Client: An isoleucine on one strand of my target sits right under the antibody's light chain. The target is a cupin domain from Bacillota, and the binder is an Fv.

Target sequence: MVVKLNNMEKQVRSELKGGKGDIHFLNCVSKDTIPNCRLLSYMTIPPEGSIGEHEHVEETECYVIKSGKGVVIDNGKKIDISAGDVVITGNGDVHSVINTENEDLEILAFIVLN

Starting Fv: VH: QVQLQESGPGLVKPSETLSLTCTVSGFPVSRGTWHWVRQAPGKGLEWLGVIFRSRDTEYNTPFTSRLTISVDTSKNQFSLKLSSVTAADTAVYYCARSTKLAFDHWGQGTLVTVSS VL: EIVLTQSPDFQSVTPKEKVTITCRASQSVLFLLHWYQQKPDQSPKLLIKHGSILESGIPSRFSGSGSGTDFTLTINSLEAEDAATYYCQQSLKGPLTFGQGTKLEIK

Folding the sequences together gives this model.
């Protein structure tokens, strides 16, 4: 099965998890397409935008940083991120993401159910 | 509900170590981000340092050689040790929790006087 | 280190007046600027987080605005109980820093 870029569902989510700005999603699959995966999406976080702090329960979220720079707040600790980095937030962990730069922060995100 | 309370000696002699404990109730100390902040009499607030869930610490620049922050999960407490104190370390000491990077819970504060 | 400079240092105010306190950062802190109220002999109390978000339980007469380097705390109709010292604090870069404080007194 191949999902073409032009056929992916586009979605804009404002103030996601209490963050700042509009986060642009390309949803690669519906939640039931891949066993035990409820999200696989490209995300674009605009300059000074953010995804607010949130907890994952019985799941693991992974961000693969495609391009740009920013910070992740990982259980309260600020950690710089850049292209090529991978952020893994497990069950019981809390994280948020902030684009600290003047260019888009582009992330491939997926969530695996535990 | 989360509550924080500082405890420790109110008087410490110069050159000795200031030692304080913050007792946390209503929230597991293992899951929070915990800070110490102080306020000299009649002065503003000064951030001392933080301990994260990972047990990593970050200290304000003047304190990097003298300050230790640690966690005791069995007692649900975190603590501060500040070595080689002088009269300039006389202050009210606050413990605090941060959530979303803001200090949303504070202890009531405890005055520590450094005097001979 | 990011220096936060508040203005004014001190202001004597009349109840019902609109009061504005500013905080200027030496470099951008994005939206990661918070405001605290400290009454005499009390611990600080969070009022506003992330520049403009009112903390739960704080009266709606308090508001915050700004981003980057210039931030404002506004009290839209001062109450006598608002006599206190107000601090801004940034959390973008360690070390975490506070402004020097703004003391409000009631005439």
């Amino acid at each position: 099965m191949v999902v073409k870029l032009n056929n992916m569902e586009k979605q804009v989510r404002s103030e996601l998890k209490g963050g700042k700005g509009d986060i642009h999603f390309l949803n690669c699959v519906s939640k039931d397409t891949i066993p035990n995966c409820r999200l696989l999406s490209y995300m674009t976080i605009p300059p000074e935008g953010s995804i607010g702090e949130h907890e994952h329960v019985e799941e693991t979220e992974c961000y693969v940083i495609k391009s740009g720079k920013g910070v992740v707040i990982d259980n309260g600790k600020k950690i710089d991120i850049s292209a090529g980095d991978v952020v893994i937030t497990g069950n019981g962990d809390v994280h948020s993401v902030i684009n600290t730069e003047n260019e888009d922060l582009e992330i491939l995100a997926f969530i695996v159910l535990n | 509900q989360v509550q924080l309370q500082e405890s420790g000696p109110g008087l410490v002699k110069p050159s000795e170590t200031l030692s304080l404990t913050c007792t946390v109730s209503g929230f597991p100390v293992s899951r929070g981000t915990w800070h110490w902040v102080r306020q000299a009499p009649g002065k503003g607030l000064e951030w001392l340092g933080v301990i994260f869930r990972s047990r990593d610490t970050e200290y304000n620049t003047p304190f990097t050689s003298r300050l230790t922050i640690s966690v005791d999960t069995s007692k649900n407490q975190f603590s501060l040790k500040l070595s080689s104190v002088t009269a300039a370390d006389t202050a009210v000491y606050y413990c605090a929790r941060s959530t979303k990077l803001a200090f949303d819970h504070w202890g009531q504060g405890t005055l520590v006087t450094v005097s001979s | 280190e990011i220096v936060l400079t508040q203005s004014p240092d001190f202001q004597s105010v009349t109840p019902k007046e609109k009061v504005t306190i500013t905080c200027r950062a030496s470099q951008s802190v994005l939206f990661l600027l918070h405001w605290y109220q400290q009454k005499p002999d009390q611990s600080p109390k969070l009022l506003i987080k992330h520049g403009s978000i009112l903390e739960s339980g704080i009266p709606s007469r308090f508001s915050g605005s700004g981003s980057g380097t210039d931030f404002t705390l506004t009290i839209n109709s001062l109450e006598a109980e608002d006599a206190a010292t107000y601090y801004c604090q940034q959390s973008l870069k360690g070390p975490l820093t506070f402004g020097q404080g703004t003391k409000l007194e009631i005439k």

How do they meet?

Consultant: That residue is target Ile98, numbering sequentially along each chain, and light Phe31 and Leu32 cover it. Heavy Phe52 lies against target Gly76 and Lys77, while heavy Leu101 rests on target Ile73. Salt bridges join heavy Arg31 to target Glu55 and heavy Asp56 to target Lys77. All structures and outcomes here are predictions, with no affinity measurements behind them.

Client: Call the best design so far the template. What does light G94D do to the starting one?

Consultant: Predicted affinity rises sharply, and this design becomes the template. Light Gly94 in CDR-L3 has no steady contact, whereas aspartate forms a salt bridge with target Lys78. Heavy Leu101 also comes to rest against that lysine. The gain probably comes from pairing its charged tip while covering its greasy stem.

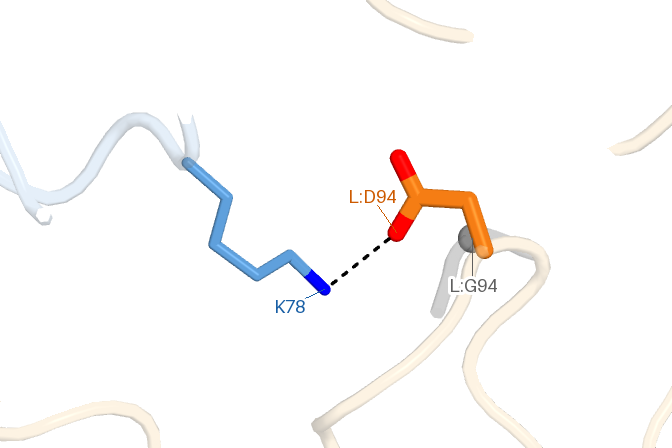
Light G94D beside target Lys78, with the old side chain gray, the new one orange and target residues blue. Each close-up shows one of several predicted models, with close polar atoms joined by dashes; the text goes by what most predictions agree on, which may be fewer bonds.

Client: What about heavy F52N?

Consultant: It ranks worse, so the template stays. In CDR-H2, heavy Phe52 spans target Gly76 and Lys77, but the smaller, polar asparagine reaches only Gly76. Neighbors shift too: heavy Arg53 gains contacts with target Asn75 and Val94 but loses the salt bridge to target Asp93 that it has in the template. The new contacts apparently cannot replace the ring.

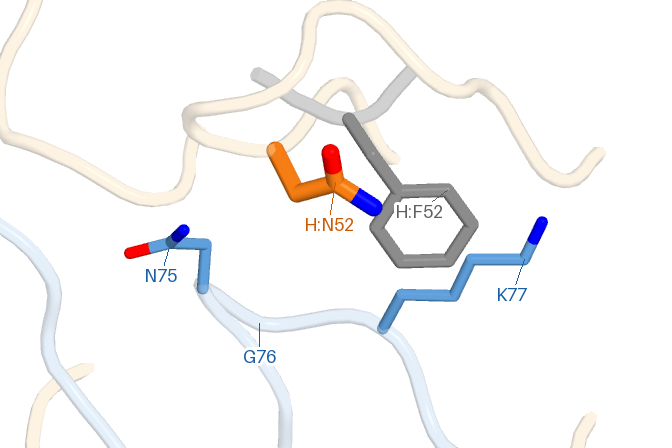
Heavy F52N with target Asn75, Gly76 and Lys77.

Client: And light F31M together with light L32I?

Consultant: The pair is expected to hurt and is not kept. In CDR-L1, light Phe31 lies against target Lys20, Ser50 and Ile98, while methionine retains only Lys20. Light Ile32 just grazes target Ile98, where leucine sits snugly. Uncovering that hydrophobic spot is a plausible cost, though the blame cannot be divided between the edits.

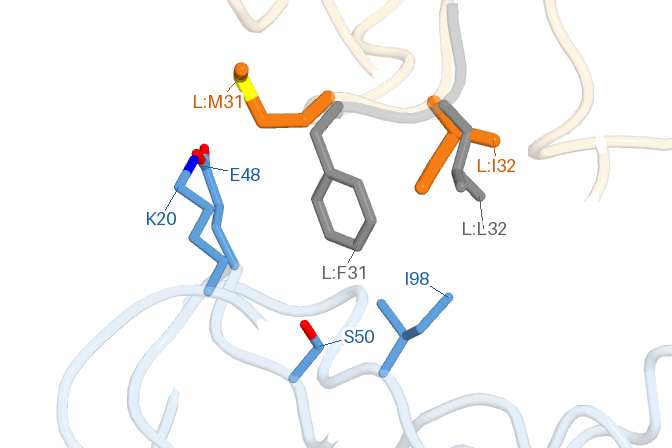
Light F31M and L32I with target Lys20, Glu48, Ser50 and Ile98.

Client: How does light L32S fare alone?

Consultant: This design is far less likely to bind, by the model, so leucine stays. The short, polar serine hardly reaches target Ile98. Light Phe31 also slips off target Ser50 and Ile98, and heavy Leu101 leaves target Lys78. That suggests light Leu32 both covers the target and braces the ring next door.

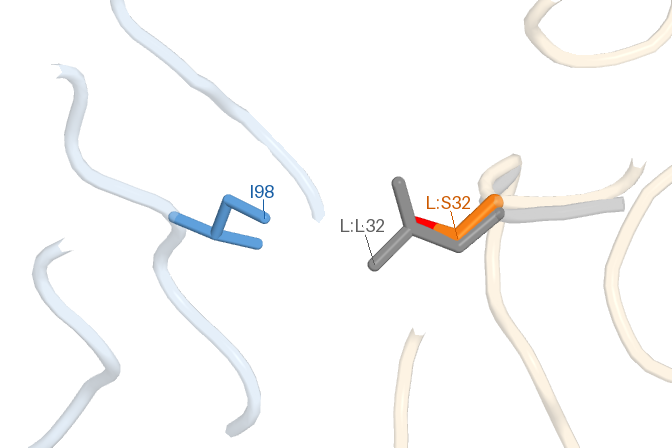
Light L32S beside target Ile98.

Client: What happens with heavy E58Q?

Consultant: Predicted affinity is about level, and the template is unchanged. Glutamate and glutamine alike only brush target Lys77 from this CDR-H2 position. An acid near a lysine can look important, but without a steady salt bridge its charge seems to contribute little.

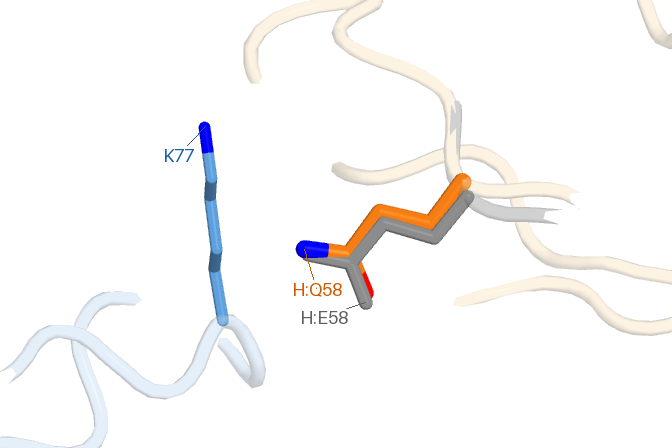
Heavy E58Q beside target Lys77.

Client: Suppose light L92K comes with light D94T?

Consultant: Together they are predicted to destabilize the complex severely, and both are dropped. In the template's CDR-L3, light Leu92 skims target Lys78 and Thr100, and light Asp94 pairs with Lys78. The edited antibody cannot be placed reliably, so its contacts are unknown. Removing an acid and adding a positive charge near a lysine could both be costly, but that is chemical inference.

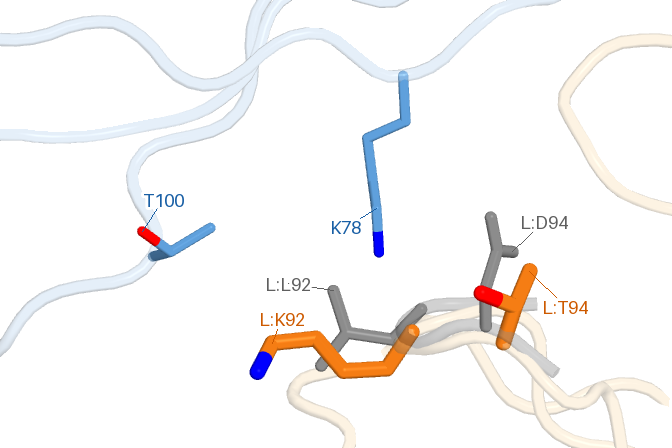
Light L92K and D94T with target Lys78 and Thr100.

Client: Where does heavy R53L land?

Consultant: Predicted affinity falls, so arginine remains. Leucine preserves this CDR-H2 residue's packing against target Asn75 but cannot make its salt bridge to target Asp93. The lost charge pair is the likely explanation.

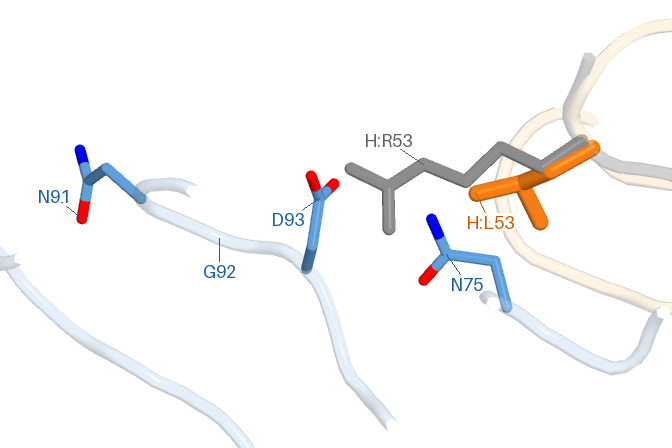
Heavy R53L with target Asn75, Asn91, Gly92 and Asp93.

Client: What does heavy K100H do?

Consultant: It ranks about even with the template and is not carried forward. In CDR-H3, histidine leans on target Glu53 much as lysine does, although heavy Leu101 loses touch with target Lys78. Heavy Lys100 has no salt bridge to that glutamate, which may be why a mostly neutral replacement matters so little.

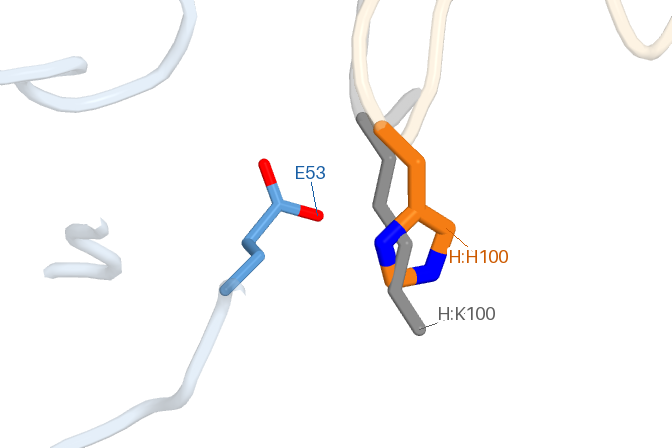
Heavy K100H beside target Glu53.

Client: How about heavy F52M?

Consultant: That edit is expected to hurt badly, and the template stands. Methionine still lies against target Gly76 and Lys77, but its surroundings change. Heavy Arg53 trades its bridge to target Asp93 for contacts with Asn75 and Val94, heavy Lys100 leaves target Glu53, and heavy Leu101 leaves target Ile73. A flexible chain may hold the neighboring loops less well than a rigid ring.

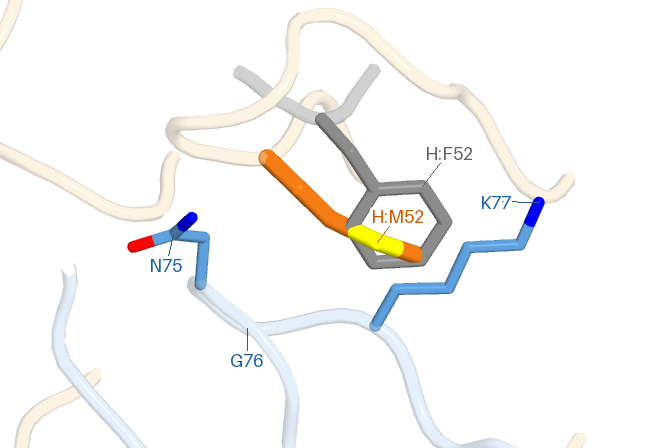
Heavy F52M with target Asn75, Gly76 and Lys77.

Client: And light L92R?

Consultant: By the model, it is less likely to bind, so leucine is retained. Arginine settles against target Thr100, where light Leu92 only skims Thr100 and Lys78. The closer contact does not explain the decline. One possibility is that positive charge is unwelcome so near target Lys78.

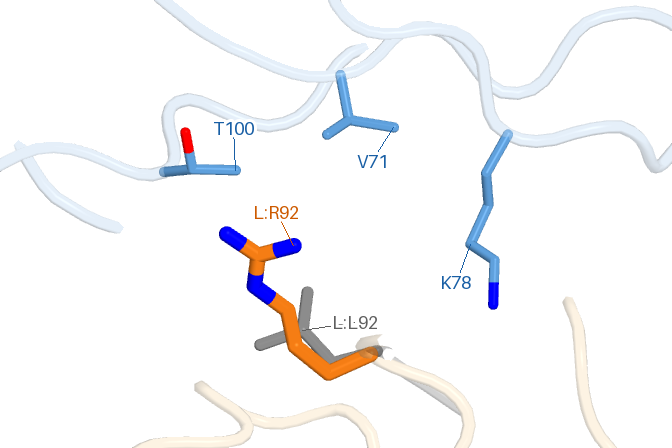
Light L92R with target Val71, Lys78 and Thr100.

Client: What comes of heavy K100S?

Consultant: It is predicted to stabilize the complex and joins light G94D in the template. Serine scarcely reaches target Glu53, giving up the lysine's packing. Elsewhere, CDR-L2 gains hydrogen bonds to target Lys20, from light Ser52 and the backbone of light His50. Since histidine at heavy position 100 makes little difference, small size may matter more than loss of charge, perhaps letting the antibody settle differently.

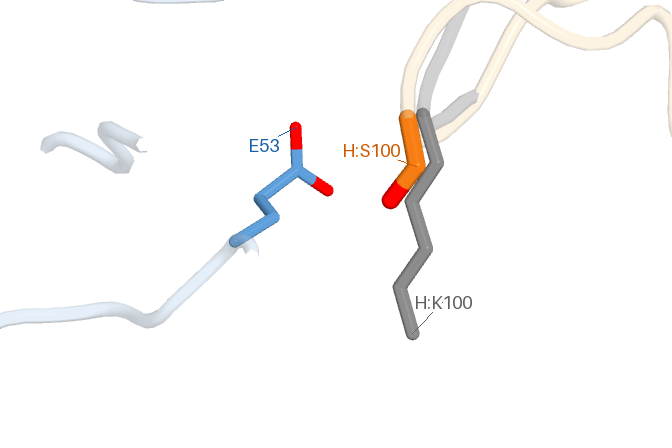
Heavy K100S beside target Glu53.

Client: On that template, what does heavy F52L do?

Consultant: Predicted affinity falls steeply, and phenylalanine stays. The ring's seat on target Gly76 and Lys77 cannot be compared with leucine's, because this design has no trustworthy bound arrangement. Taken with methionine, the result suggests that hydrophobicity alone is insufficient here.

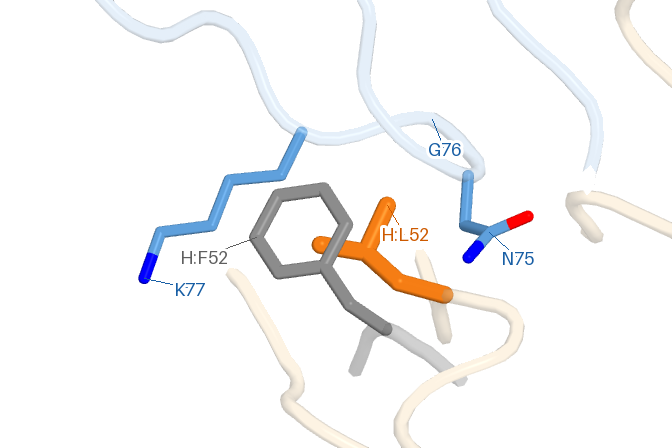
Heavy F52L with target Asn75, Gly76 and Lys77.

Client: What about light S91T?

Consultant: It is expected neither to help nor to hurt, so the template keeps serine. This CDR-L3 residue hydrogen bonds to target Lys78 through its backbone, which threonine does equally well. Heavy Ser100 picks up a hydrogen bond to target Glu53, with no evident benefit.

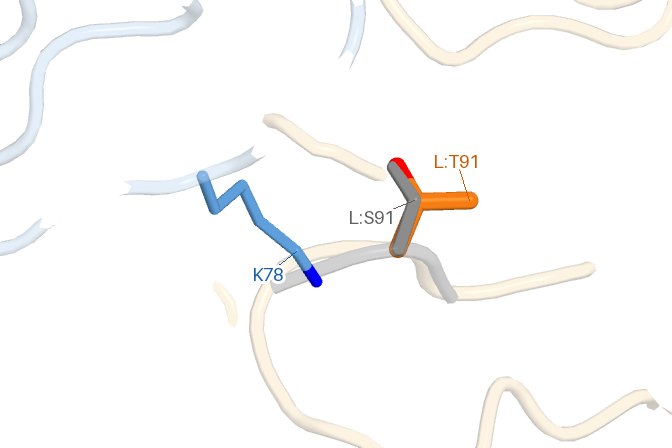
Light S91T beside target Lys78.

Client: How does heavy F52Y compare?

Consultant: The model finds it about as likely to bind, and the template holds. Tyrosine covers target Gly76 and Lys77 just as phenylalanine does. Set against asparagine, methionine and leucine, this points to a need for a flat aromatic ring. Glycine has no side chain, so a ring can lie close against its backbone.

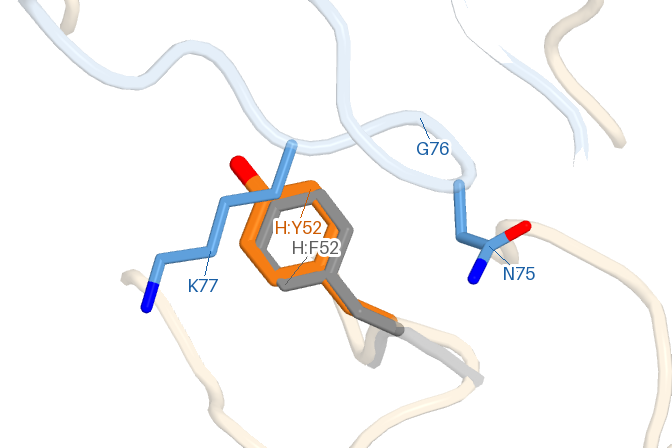
Heavy F52Y with target Asn75, Gly76 and Lys77.

Client: And light L30I combined with light S52D?

Consultant: The design ranks better, and both edits enter the template. In CDR-L1, isoleucine keeps leucine's contacts with target Glu48 and Thr100. In CDR-L2, aspartate turns serine's hydrogen bond with target Lys20 into a salt bridge. That charge pair is an appealing explanation, but neither edit appears alone, so the credit belongs to the combination.

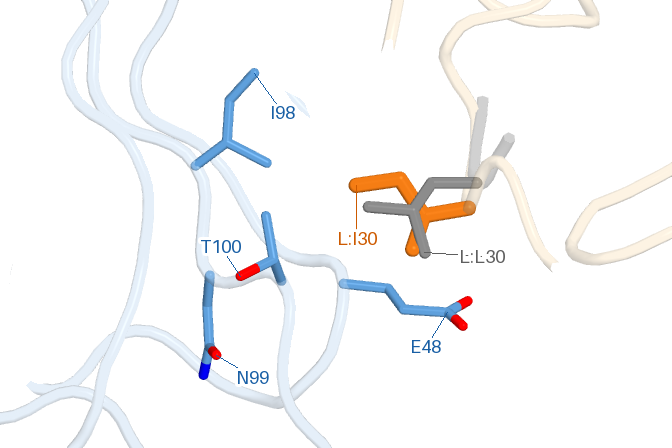
Light L30I with target Glu48, Ile98, Asn99 and Thr100.

Client: What happens with heavy L101I plus light I30Y?

Consultant: They are predicted to destabilize the complex greatly, and neither is kept. In CDR-H3, isoleucine holds on to target Ile73 but loses leucine's contact with target Lys78. Light Tyr30 still meets target Glu48 and Thr100 and adds a hydrogen bond to the Thr100 backbone. The lost packing or the tyrosine's bulk could be responsible, and this design cannot separate them.

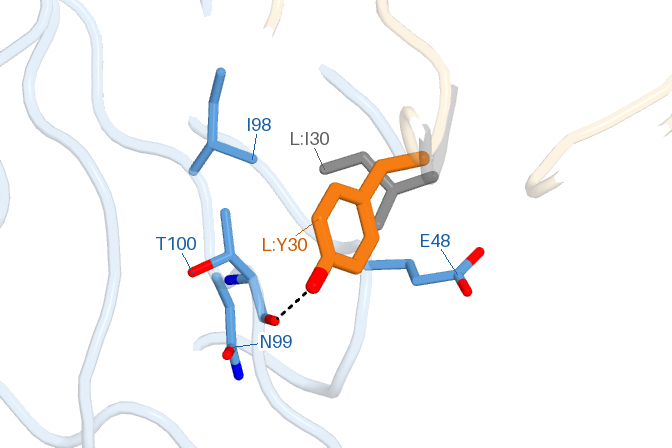
Light I30Y with target Glu48, Ile98, Asn99 and Thr100.

Client: Which design is best overall?

Consultant: The one carrying heavy K100S with light L30I, S52D and G94D. It ranks far better than the start, and its interface is predicted with confidence.

Its sequence: VH: QVQLQESGPGLVKPSETLSLTCTVSGFPVSRGTWHWVRQAPGKGLEWLGVIFRSRDTEYNTPFTSRLTISVDTSKNQFSLKLSSVTAADTAVYYCARSTSLAFDHWGQGTLVTVSS VL: EIVLTQSPDFQSVTPKEKVTITCRASQSVIFLLHWYQQKPDQSPKLLIKHGDILESGIPSRFSGSGSGTDFTLTINSLEAEDAATYYCQQSLKDPLTFGQGTKLEIK

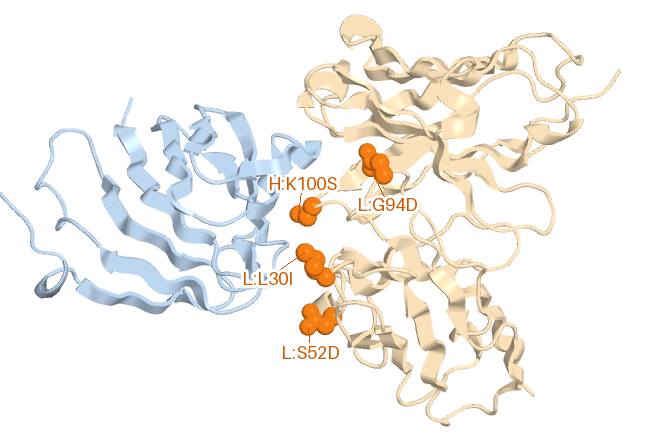
The whole final complex, with the target pale blue, the binder pale orange and side chains that differ from the start as orange spheres.

Client: So what does this target want from a binder?

Consultant: The predictions favor acids facing its lysines: light Asp94 at target Lys78, heavy Asp56 at Lys77 and light Asp52 at Lys20. The evidence is clearest for light Asp94. They also favor heavy Arg53 opposite target Asp93. Heavy Arg31 pairs with target Glu55, although it, like heavy Asp56, is never varied.

For packing, they favor an aromatic ring at heavy 52 over target Gly76 and Lys77, with light Phe31 and Leu32 covering target Ile98. The best design also has heavy Leu101 across target Ile73 and Lys78, an aliphatic side chain at light 30, and a small serine at heavy 100. Heavy 58 and light 91 tolerate conservative edits.

The predictions argue against nonaromatic replacements at heavy 52, a small polar residue at light 32, positive charge at light 92, and trading the salt bridge at heavy 53 for a purely hydrophobic contact.